# Reading a nanobody interface with a Sulfobacillus DUF6504 protein

The target, a DUF6504 domain-containing protein from Sulfobacillus: MDFYSELEDQSKSLVKVELKDRVPYRFWWHGQFHKIIRIIDYWRDVSEWWRGEPELWFWRVLTENQGVYELVCYPQSNQWWIYRVYD

The starting binder, a nanobody: QVQLVESGGGLVQPGGSLRLSCAASGFSEYDASLYTLGWFRQAPGQGLEAVAAIMGSGGRAYYADSVKGRFTISRDNSKNTLYLQMNSLRAEDTAVYYCAAVRAGSPLGIGDWDYWGQGTLVTVSS

This is the structural model for those sequences.
Amino acid sequence: MDFYSELEDQSKSLVKVELKDRVPYRFWWHGQFHKIIRIIDYWRDVSEWWRGEPELWFWRVLTENQGVYELVCYPQSNQWWIYRVYD
Amino acid sequence: QVQLVESGGGLVQPGGSLRLSCAASGFSEYDASLYTLGWFRQAPGQGLEAVAAIMGSGGRAYYADSVKGRFTISRDNSKNTLYLQMNSLRAEDTAVYYCAAVRAGSPLGIGDWDYWGQGTLVTVSS
Repeated sequence: MDFYSELEDQSKSLVKVELKDRVPYRFWWHGQFHKIIRIIDYWRDVSEWWRGEPELWFWRVLTENQGVYELVCYPQSNQWWIYRVYD
Repeated sequence: QVQLVESGGGLVQPGGSLRLSCAASGFSEYDASLYTLGWFRQAPGQGLEAVAAIMGSGGRAYYADSVKGRFTISRDNSKNTLYLQMNSLRAEDTAVYYCAAVRAGSPLGIGDWDYWGQGTLVTVSS
């Protein structure tokens, strides 16, 4: 039950993200492309950062239409979703 | 071309403090925040050890357990300069300290860093 529910929730919230030179460039969300014009911040939630172990990678981005979003991914699976939308 | 030059090393007594600087060049004004900067060190006869890293925004910093609470990493993107404030120094902190840079979106393992300085020697001894 919980495993299937989590998979379905993640699947419904997944976002297509295009990368340019390893960095998010644009994403498709709510029927629109959002072109990223600046990476405001990026971080990881890991204690042994020097090992390069897989964990969630977070990106706060500014889009062309002045939106601010936080994207998050599992880099091993290239799965992305919206973590936060700023108003 | 990204270039990194460390300074501030020297001889210091146990319990003392030093501040290392790393001058970075070759970043465009708009590219500086796309590089994660870090400090590594190598004691004689030892392998390279991660010390601290700081993300391009300057807001998120990471430390090895051996230096947490004693060392502070910071950066000033307007000056393209990375700092390491080292307090409560111990003999085991003796090493050549290297500044390093890697582009955002890269892993942060020791083998993943793209650019390295030539190093500055820190000696902690009576």

The target site includes a strand running from Ile39 to Arg44, further strand residues Trp57 and Trp59, a helix bearing Trp49 and Trp50, and a loop carrying Asp21 and Arg22. Numbering is sequential along each chain, with no antibody scheme applied. All structures and binding effects here are computed predictions, not experimental measurements.

## The binder loops and the target surface

Q: What does the replacement S57P in CDR2 do?

A: It is predicted to strengthen binding, and this variant becomes the running best. Serine touches and hydrogen-bonds to target Asp41. Proline gives up that bond but rests against both Ile40 and Asp41, while binder Phe40 gains contact with target Trp49. Broader packing and a stiffer loop may outweigh the lost bond.

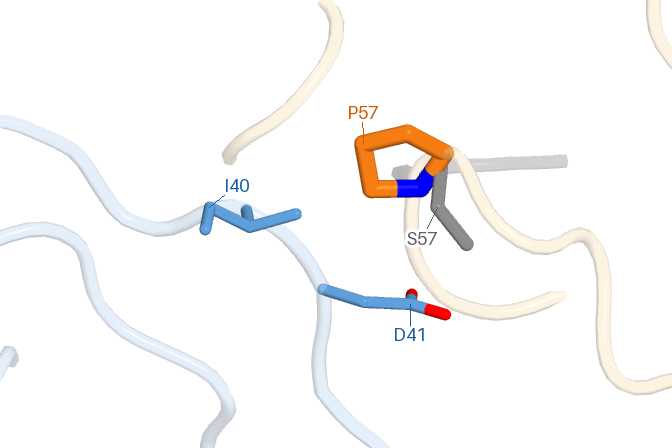
S57P beside target Ile40 and Asp41, with the old side chain gray, the new one orange and target residues blue. Only one of the repeated predictions is pictured each time, with dashes for its possible hydrogen bonds; only those that persist from model to model count as bonds in the text.

Q: How do two aromatic replacements, R60Y in CDR2 and L108F in CDR3, fare?

A: Predicted affinity decreases. Tyrosine keeps arginine's contact with target Trp43, adds Asp41 and hydrogen-bonds to the target's own Arg60. Phenylalanine keeps leucine's contacts with target Arg44 and Trp49 and adds Trp57. However, binder Ser106 loses its backbone hydrogen bond to target Arg44, so the rings may disturb the fit nearby.

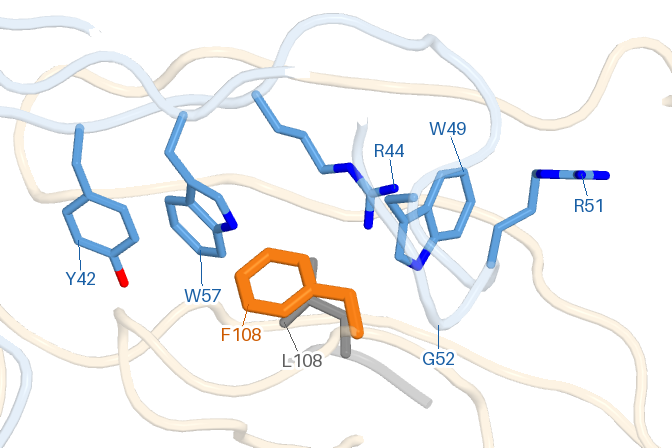
L108F among target Arg44, Trp49 and Trp57.

Q: What happens with A53I and Y62G, both in CDR2?

A: The variant is predicted to bind far worse and cannot be placed reliably. Both original residues lie against target Trp49, and the tyrosine also hydrogen-bonds to the backbone of target Arg44. Removing the ring, crowding position 53, or both could be responsible.

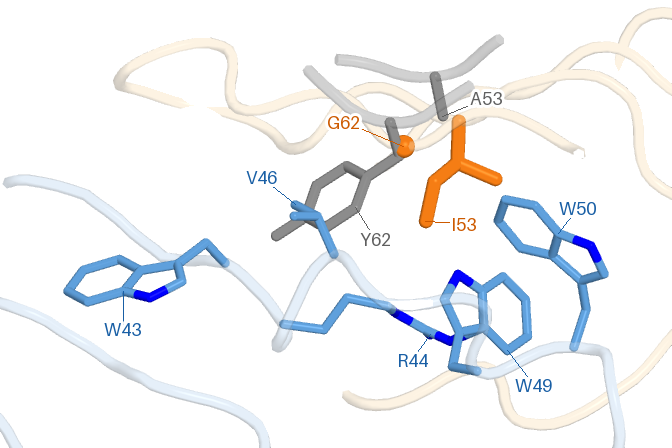
Y62G and A53I near target Arg44, Trp49 and Trp50.

Q: Does lengthening a CDR3 acid with D114E matter?

A: Predicted affinity is essentially unchanged, so the running best stays. Aspartate has no steady partner here, whereas glutamate forms a salt bridge with target Arg22. Such pairs often gain little because both charges must shed water.

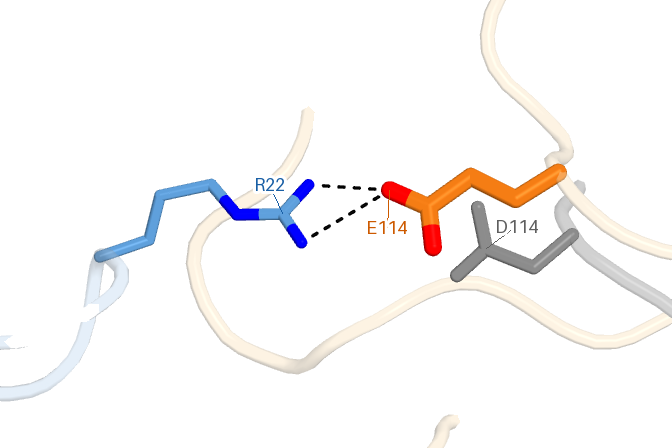
D114E beside target Arg22.

Q: What comes of G56W in CDR2 with L108A in CDR3?

A: The pair is predicted to destabilize the complex severely, leaving no dependable pose. Glycine only grazes target Asp41 and Tyr42, while leucine leans on target Arg44 and Trp49. Tryptophan may not fit the loop, and alanine may be too short to preserve leucine's packing.

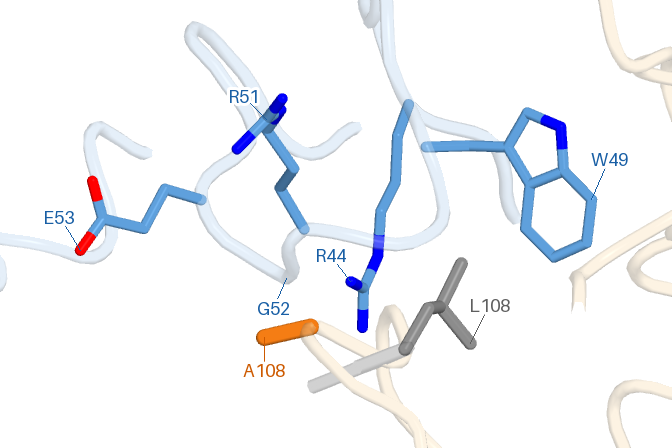
L108A, laid onto the earlier design's pose, near target Arg44 and Trp49.

## CDR1, CDR2 and the target strand

Q: How does the binder respond to S33Q in CDR1 and G58S in CDR2?

A: Predicted affinity decreases sharply, and the pose becomes uncertain. Beforehand, binder Ser33 brushes target Tyr42, and the backbone of binder Gly58 hydrogen-bonds to target Asp41. Either larger side chain might shift its loop.

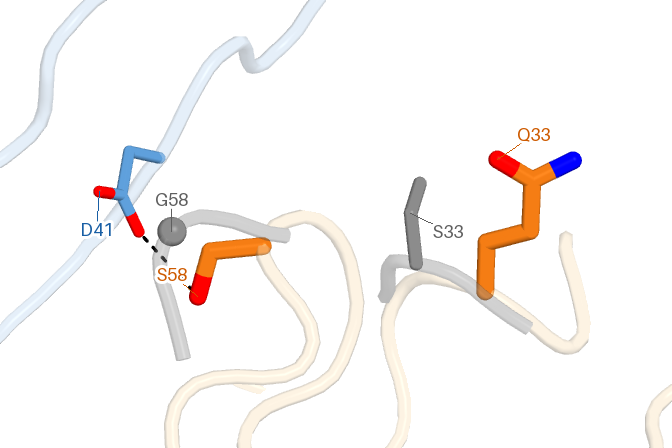
G58S and S33Q with target Asp41.

Q: What about S33V alone?

A: It is predicted to weaken binding. Serine and valine both make only marginal contact with target Tyr42, so the contacts do not explain the difference.

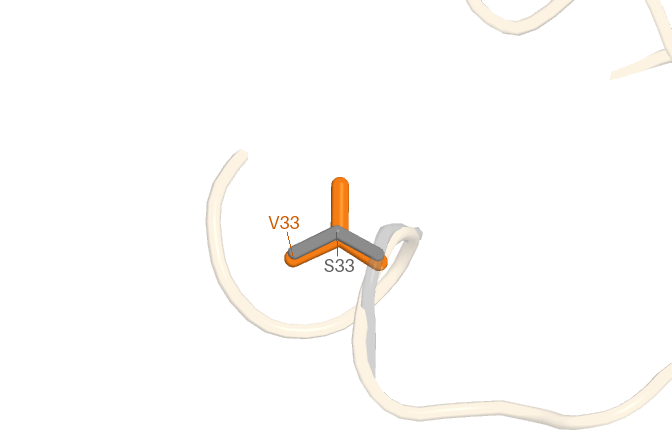
S33V, with no target residue close enough to be drawn.

Q: What is the effect of M55Q in CDR2?

A: This replacement is predicted to diminish binding greatly, and no trustworthy pose emerges. Methionine lies across target Tyr42, Trp43 and Arg44. Glutamine is similar in length but polar, which suggests that this spot needs a well-fitting nonpolar chain.

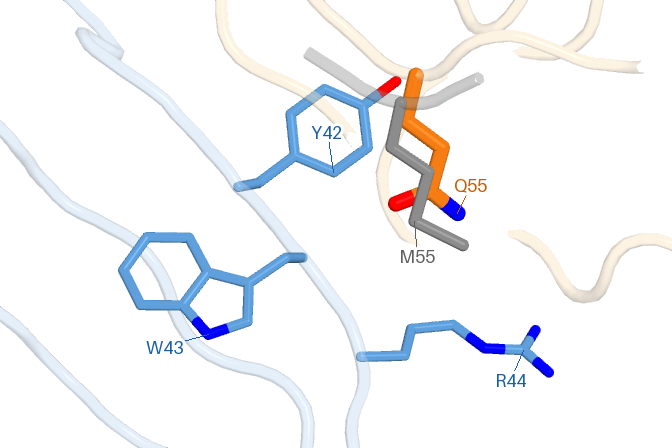
M55Q beside target Tyr42, Trp43 and Arg44.

Q: Where do T36V in CDR1 and G58A in CDR2 lead?

A: Together they are predicted to boost binding, and both join S57P in the running best. Threonine's hydrogen bonds to target Tyr42 give way to a light touch from valine, and glycine's backbone bond to target Asp41 becomes a glancing contact from alanine. Binder Ser33 gains a backbone hydrogen bond to target Tyr42, while binder Phe40 leaves target Trp49. The loops may settle differently, but these contacts give no clear reason for the gain.

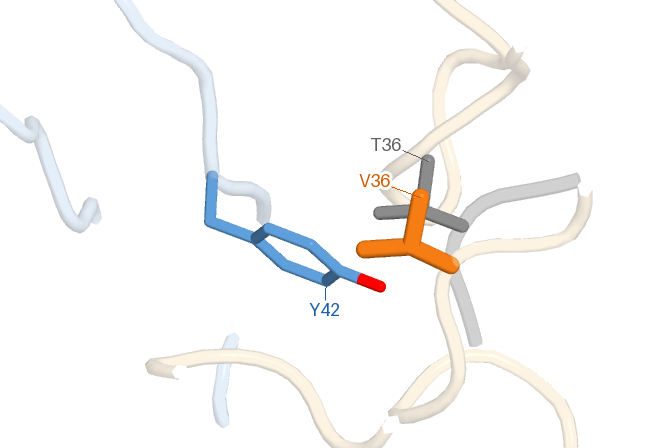
T36V beside target Tyr42.

## Around target Arg22 and Arg44

Q: What if A58G restores the CDR2 glycine while S106R changes CDR3?

A: The variant is predicted to bind much worse, with no reliable placement. In the running best, binder Ala58 skims target Asp41, and the backbone of binder Ser106 hydrogen-bonds to target Arg44. Repulsion between arginines is plausible, though the two replacements are not tested apart.

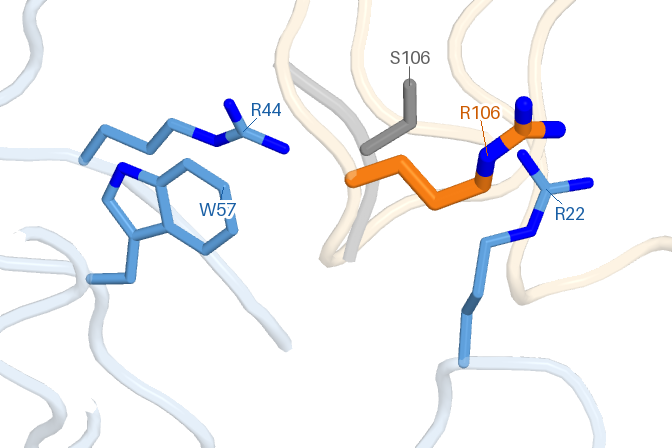
S106R, laid onto the earlier design's pose, near target Arg22, Arg44 and Trp57.

Q: Does R60K in CDR2 make a difference?

A: Predicted binding holds about level, and arginine stays. It rests on target Trp43, whereas lysine only grazes Trp43 and Arg44, suggesting that this packing contributes little.

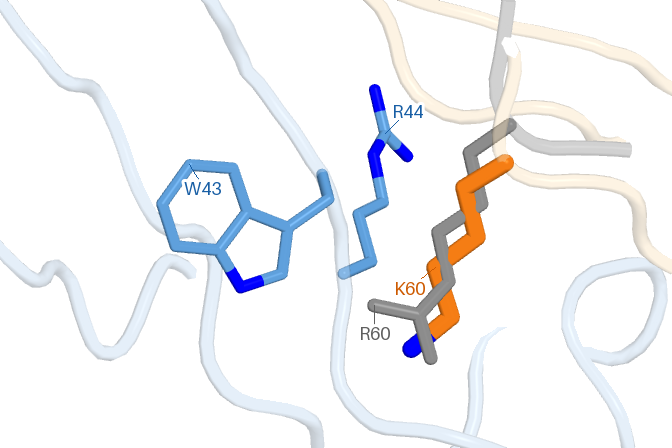
R60K near target Trp43 and Arg44.

Q: How do M55W in CDR2 and D114M in CDR3 perform?

A: They are predicted to weaken binding greatly. Tryptophan keeps target Tyr42 but trades Trp43 and Arg44 for Trp49. D114M removes a salt bridge to target Arg22 that aspartate makes in this running best. Binder Tyr62 also loses its bond to the target Arg44 backbone, and binder Pro107 leaves target Trp57, perhaps because the bulky ring displaces its neighbors.

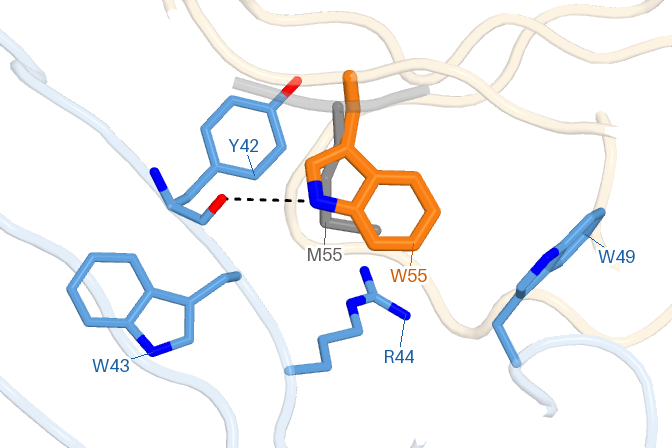
M55W among target Tyr42, Trp43, Arg44 and Trp49.

## CDR3 and the neighboring loops

Q: What follows from L34Y in CDR1 with A104T in CDR3?

A: Predicted affinity decreases steeply, and the binder's position is unresolved. Leucine sits against target Ile39, and alanine against target Tyr42 and Trp59. Both replacements add bulk and a hydroxyl, which these largely nonpolar patches may accommodate poorly.

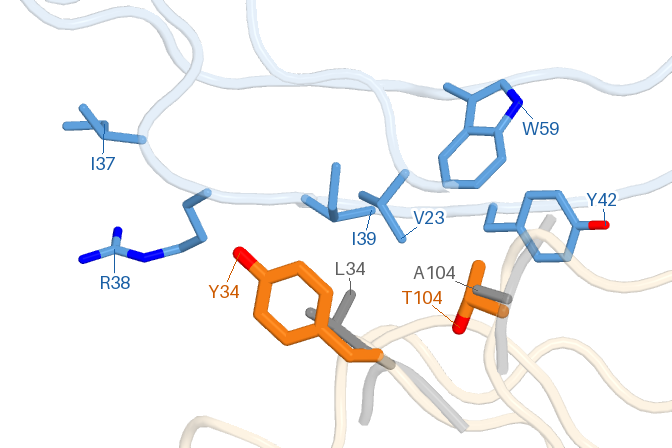
A104T and L34Y near target Ile39, Tyr42 and Trp59.

Q: What do R103H and D114Y, both in CDR3, bring?

A: They are predicted to stabilize the complex, and both enter the running best. Arginine packs against target Asp21, Arg22 and Val23, with a salt bridge and hydrogen bond to Asp21, while histidine merely brushes these residues. Tyrosine drops aspartate's bridge to target Arg22 and finds no steady partner. Binder Gly105 gains a backbone hydrogen bond to target Arg22, and binder Leu108 leaves target Arg44. The salt bridges appear dispensable, though neither replacement can be credited alone.

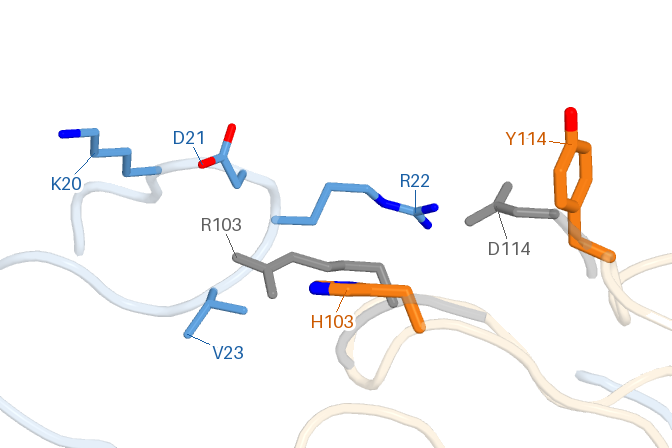
R103H and D114Y near target Asp21, Arg22 and Val23.

Q: How does CDR3 respond to A104P?

A: The variant is predicted to bind far worse. Proline keeps alanine's contact with target Tyr42 and backbone bond to target Arg44, but loses Trp59. Backbone hydrogen bonds to target Tyr42 shift from binder Ser33 to Leu34 and Val36, and those from binder Tyr63 and Gly105 disappear. Although binder Leu108 regains target Arg44, the ring seems to upset the wider fit.

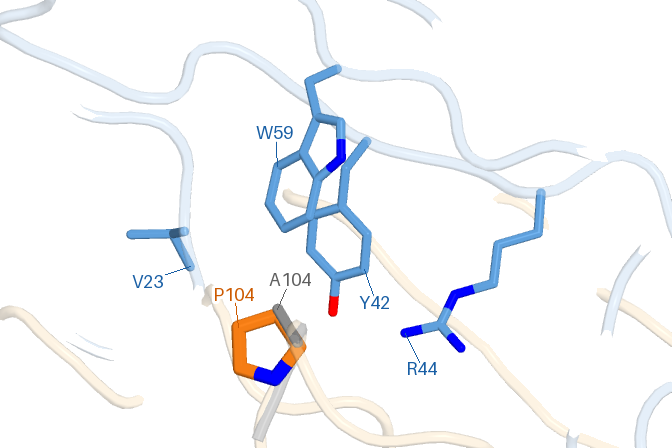
A104P among target Tyr42, Arg44 and Trp59.

Q: And P107N, further along CDR3?

A: Predicted affinity stays about the same, so proline remains. Its packing against target Gly52 and Trp57 gives way to faint contacts with Arg44 and Trp57. New hydrogen bonds, from the binder Tyr35 backbone to target Tyr42 and from binder Ser106 to target Arg22, may compensate.

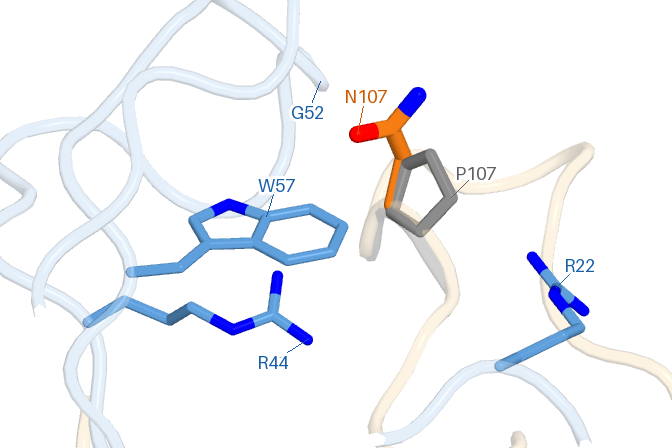
P107N near target Arg44, Gly52 and Trp57.

Q: What does L34D do in CDR1?

A: It is predicted to diminish binding sharply. Leucine's contact with target Ile39 vanishes, and aspartate hardly reaches target Tyr42, although binder Tyr35 gains a backbone hydrogen bond there. A short, charged side chain is probably a poor partner for isoleucine.

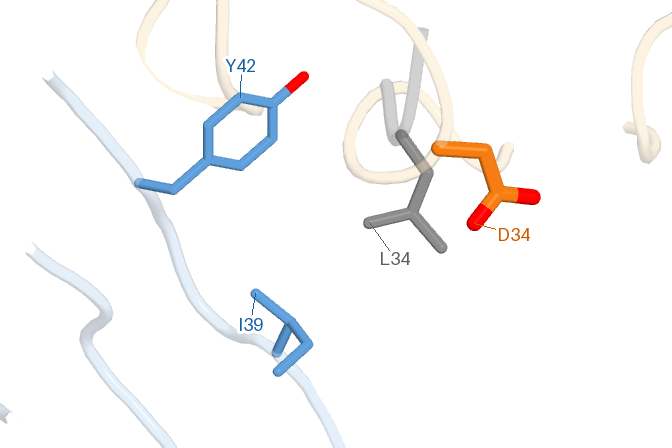
L34D beside target Ile39 and Tyr42.

Q: How does Y62I in CDR2 combine with A104V in CDR3?

A: The pair is predicted to destabilize the complex greatly. Isoleucine keeps target Trp49 but loses tyrosine's contact with Val46 and its bond to the Arg44 backbone. Valine retains alanine's contacts. Elsewhere, binder Gly56 and His103 gain hydrogen bonds, Ala58 and Tyr63 lose theirs, and Leu34 leaves target Ile39. Binder Arg60 also nears the like-charged target Arg60. Either replacement could drive this rearrangement.

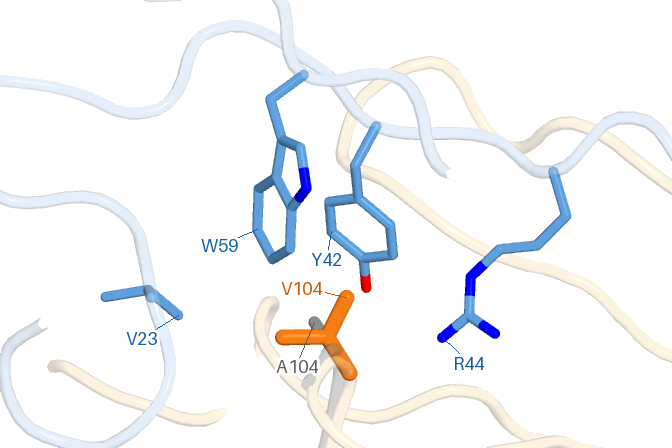
A104V among target Tyr42, Arg44 and Trp59.

## The whole interface

The overall best carries S57P, T36V, G58A, R103H and D114Y. It is predicted to bind far better than the start, with moderate confidence in the modelled interface.

Its sequence: QVQLVESGGGLVQPGGSLRLSCAASGFSEYDASLYVLGWFRQAPGQGLEAVAAIMGPAGRAYYADSVKGRFTISRDNSKNTLYLQMNSLRAEDTAVYYCAAVHAGSPLGIGDWYYWGQGTLVTVSS

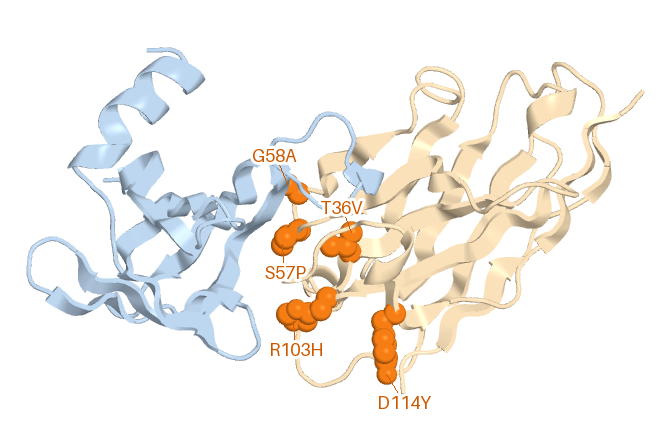
The final complex, with the target pale blue, the binder pale orange and side chains that differ from the start as orange spheres.

The predictions favor closely fitting nonpolar side chains. The clearest evidence comes from single replacements of binder Leu34, which meets target Ile39; binder Met55, which spans target Tyr42 to Arg44; and the small binder Ala104, against target Tyr42 and Trp59. Proline is favored at binder position 57, beside target Ile40 and Asp41.

Paired replacements suggest, less firmly, keeping the binder's small Ala53, aromatic Tyr62 and aliphatic Leu108 around target Trp49. They also favor binder Val36 with Ala58, whose backbone hydrogen-bonds to target Asp41 in the final model, and binder His103 with Tyr114.

The favored design holds target Arg22 and Arg44 through backbone hydrogen bonds from binder positions 104 to 106, without salt bridges. The predictions argue against charge at binder position 34, polarity at 55 and proline at 104, and more tentatively against extra bulk at any of the three or arginine at 106.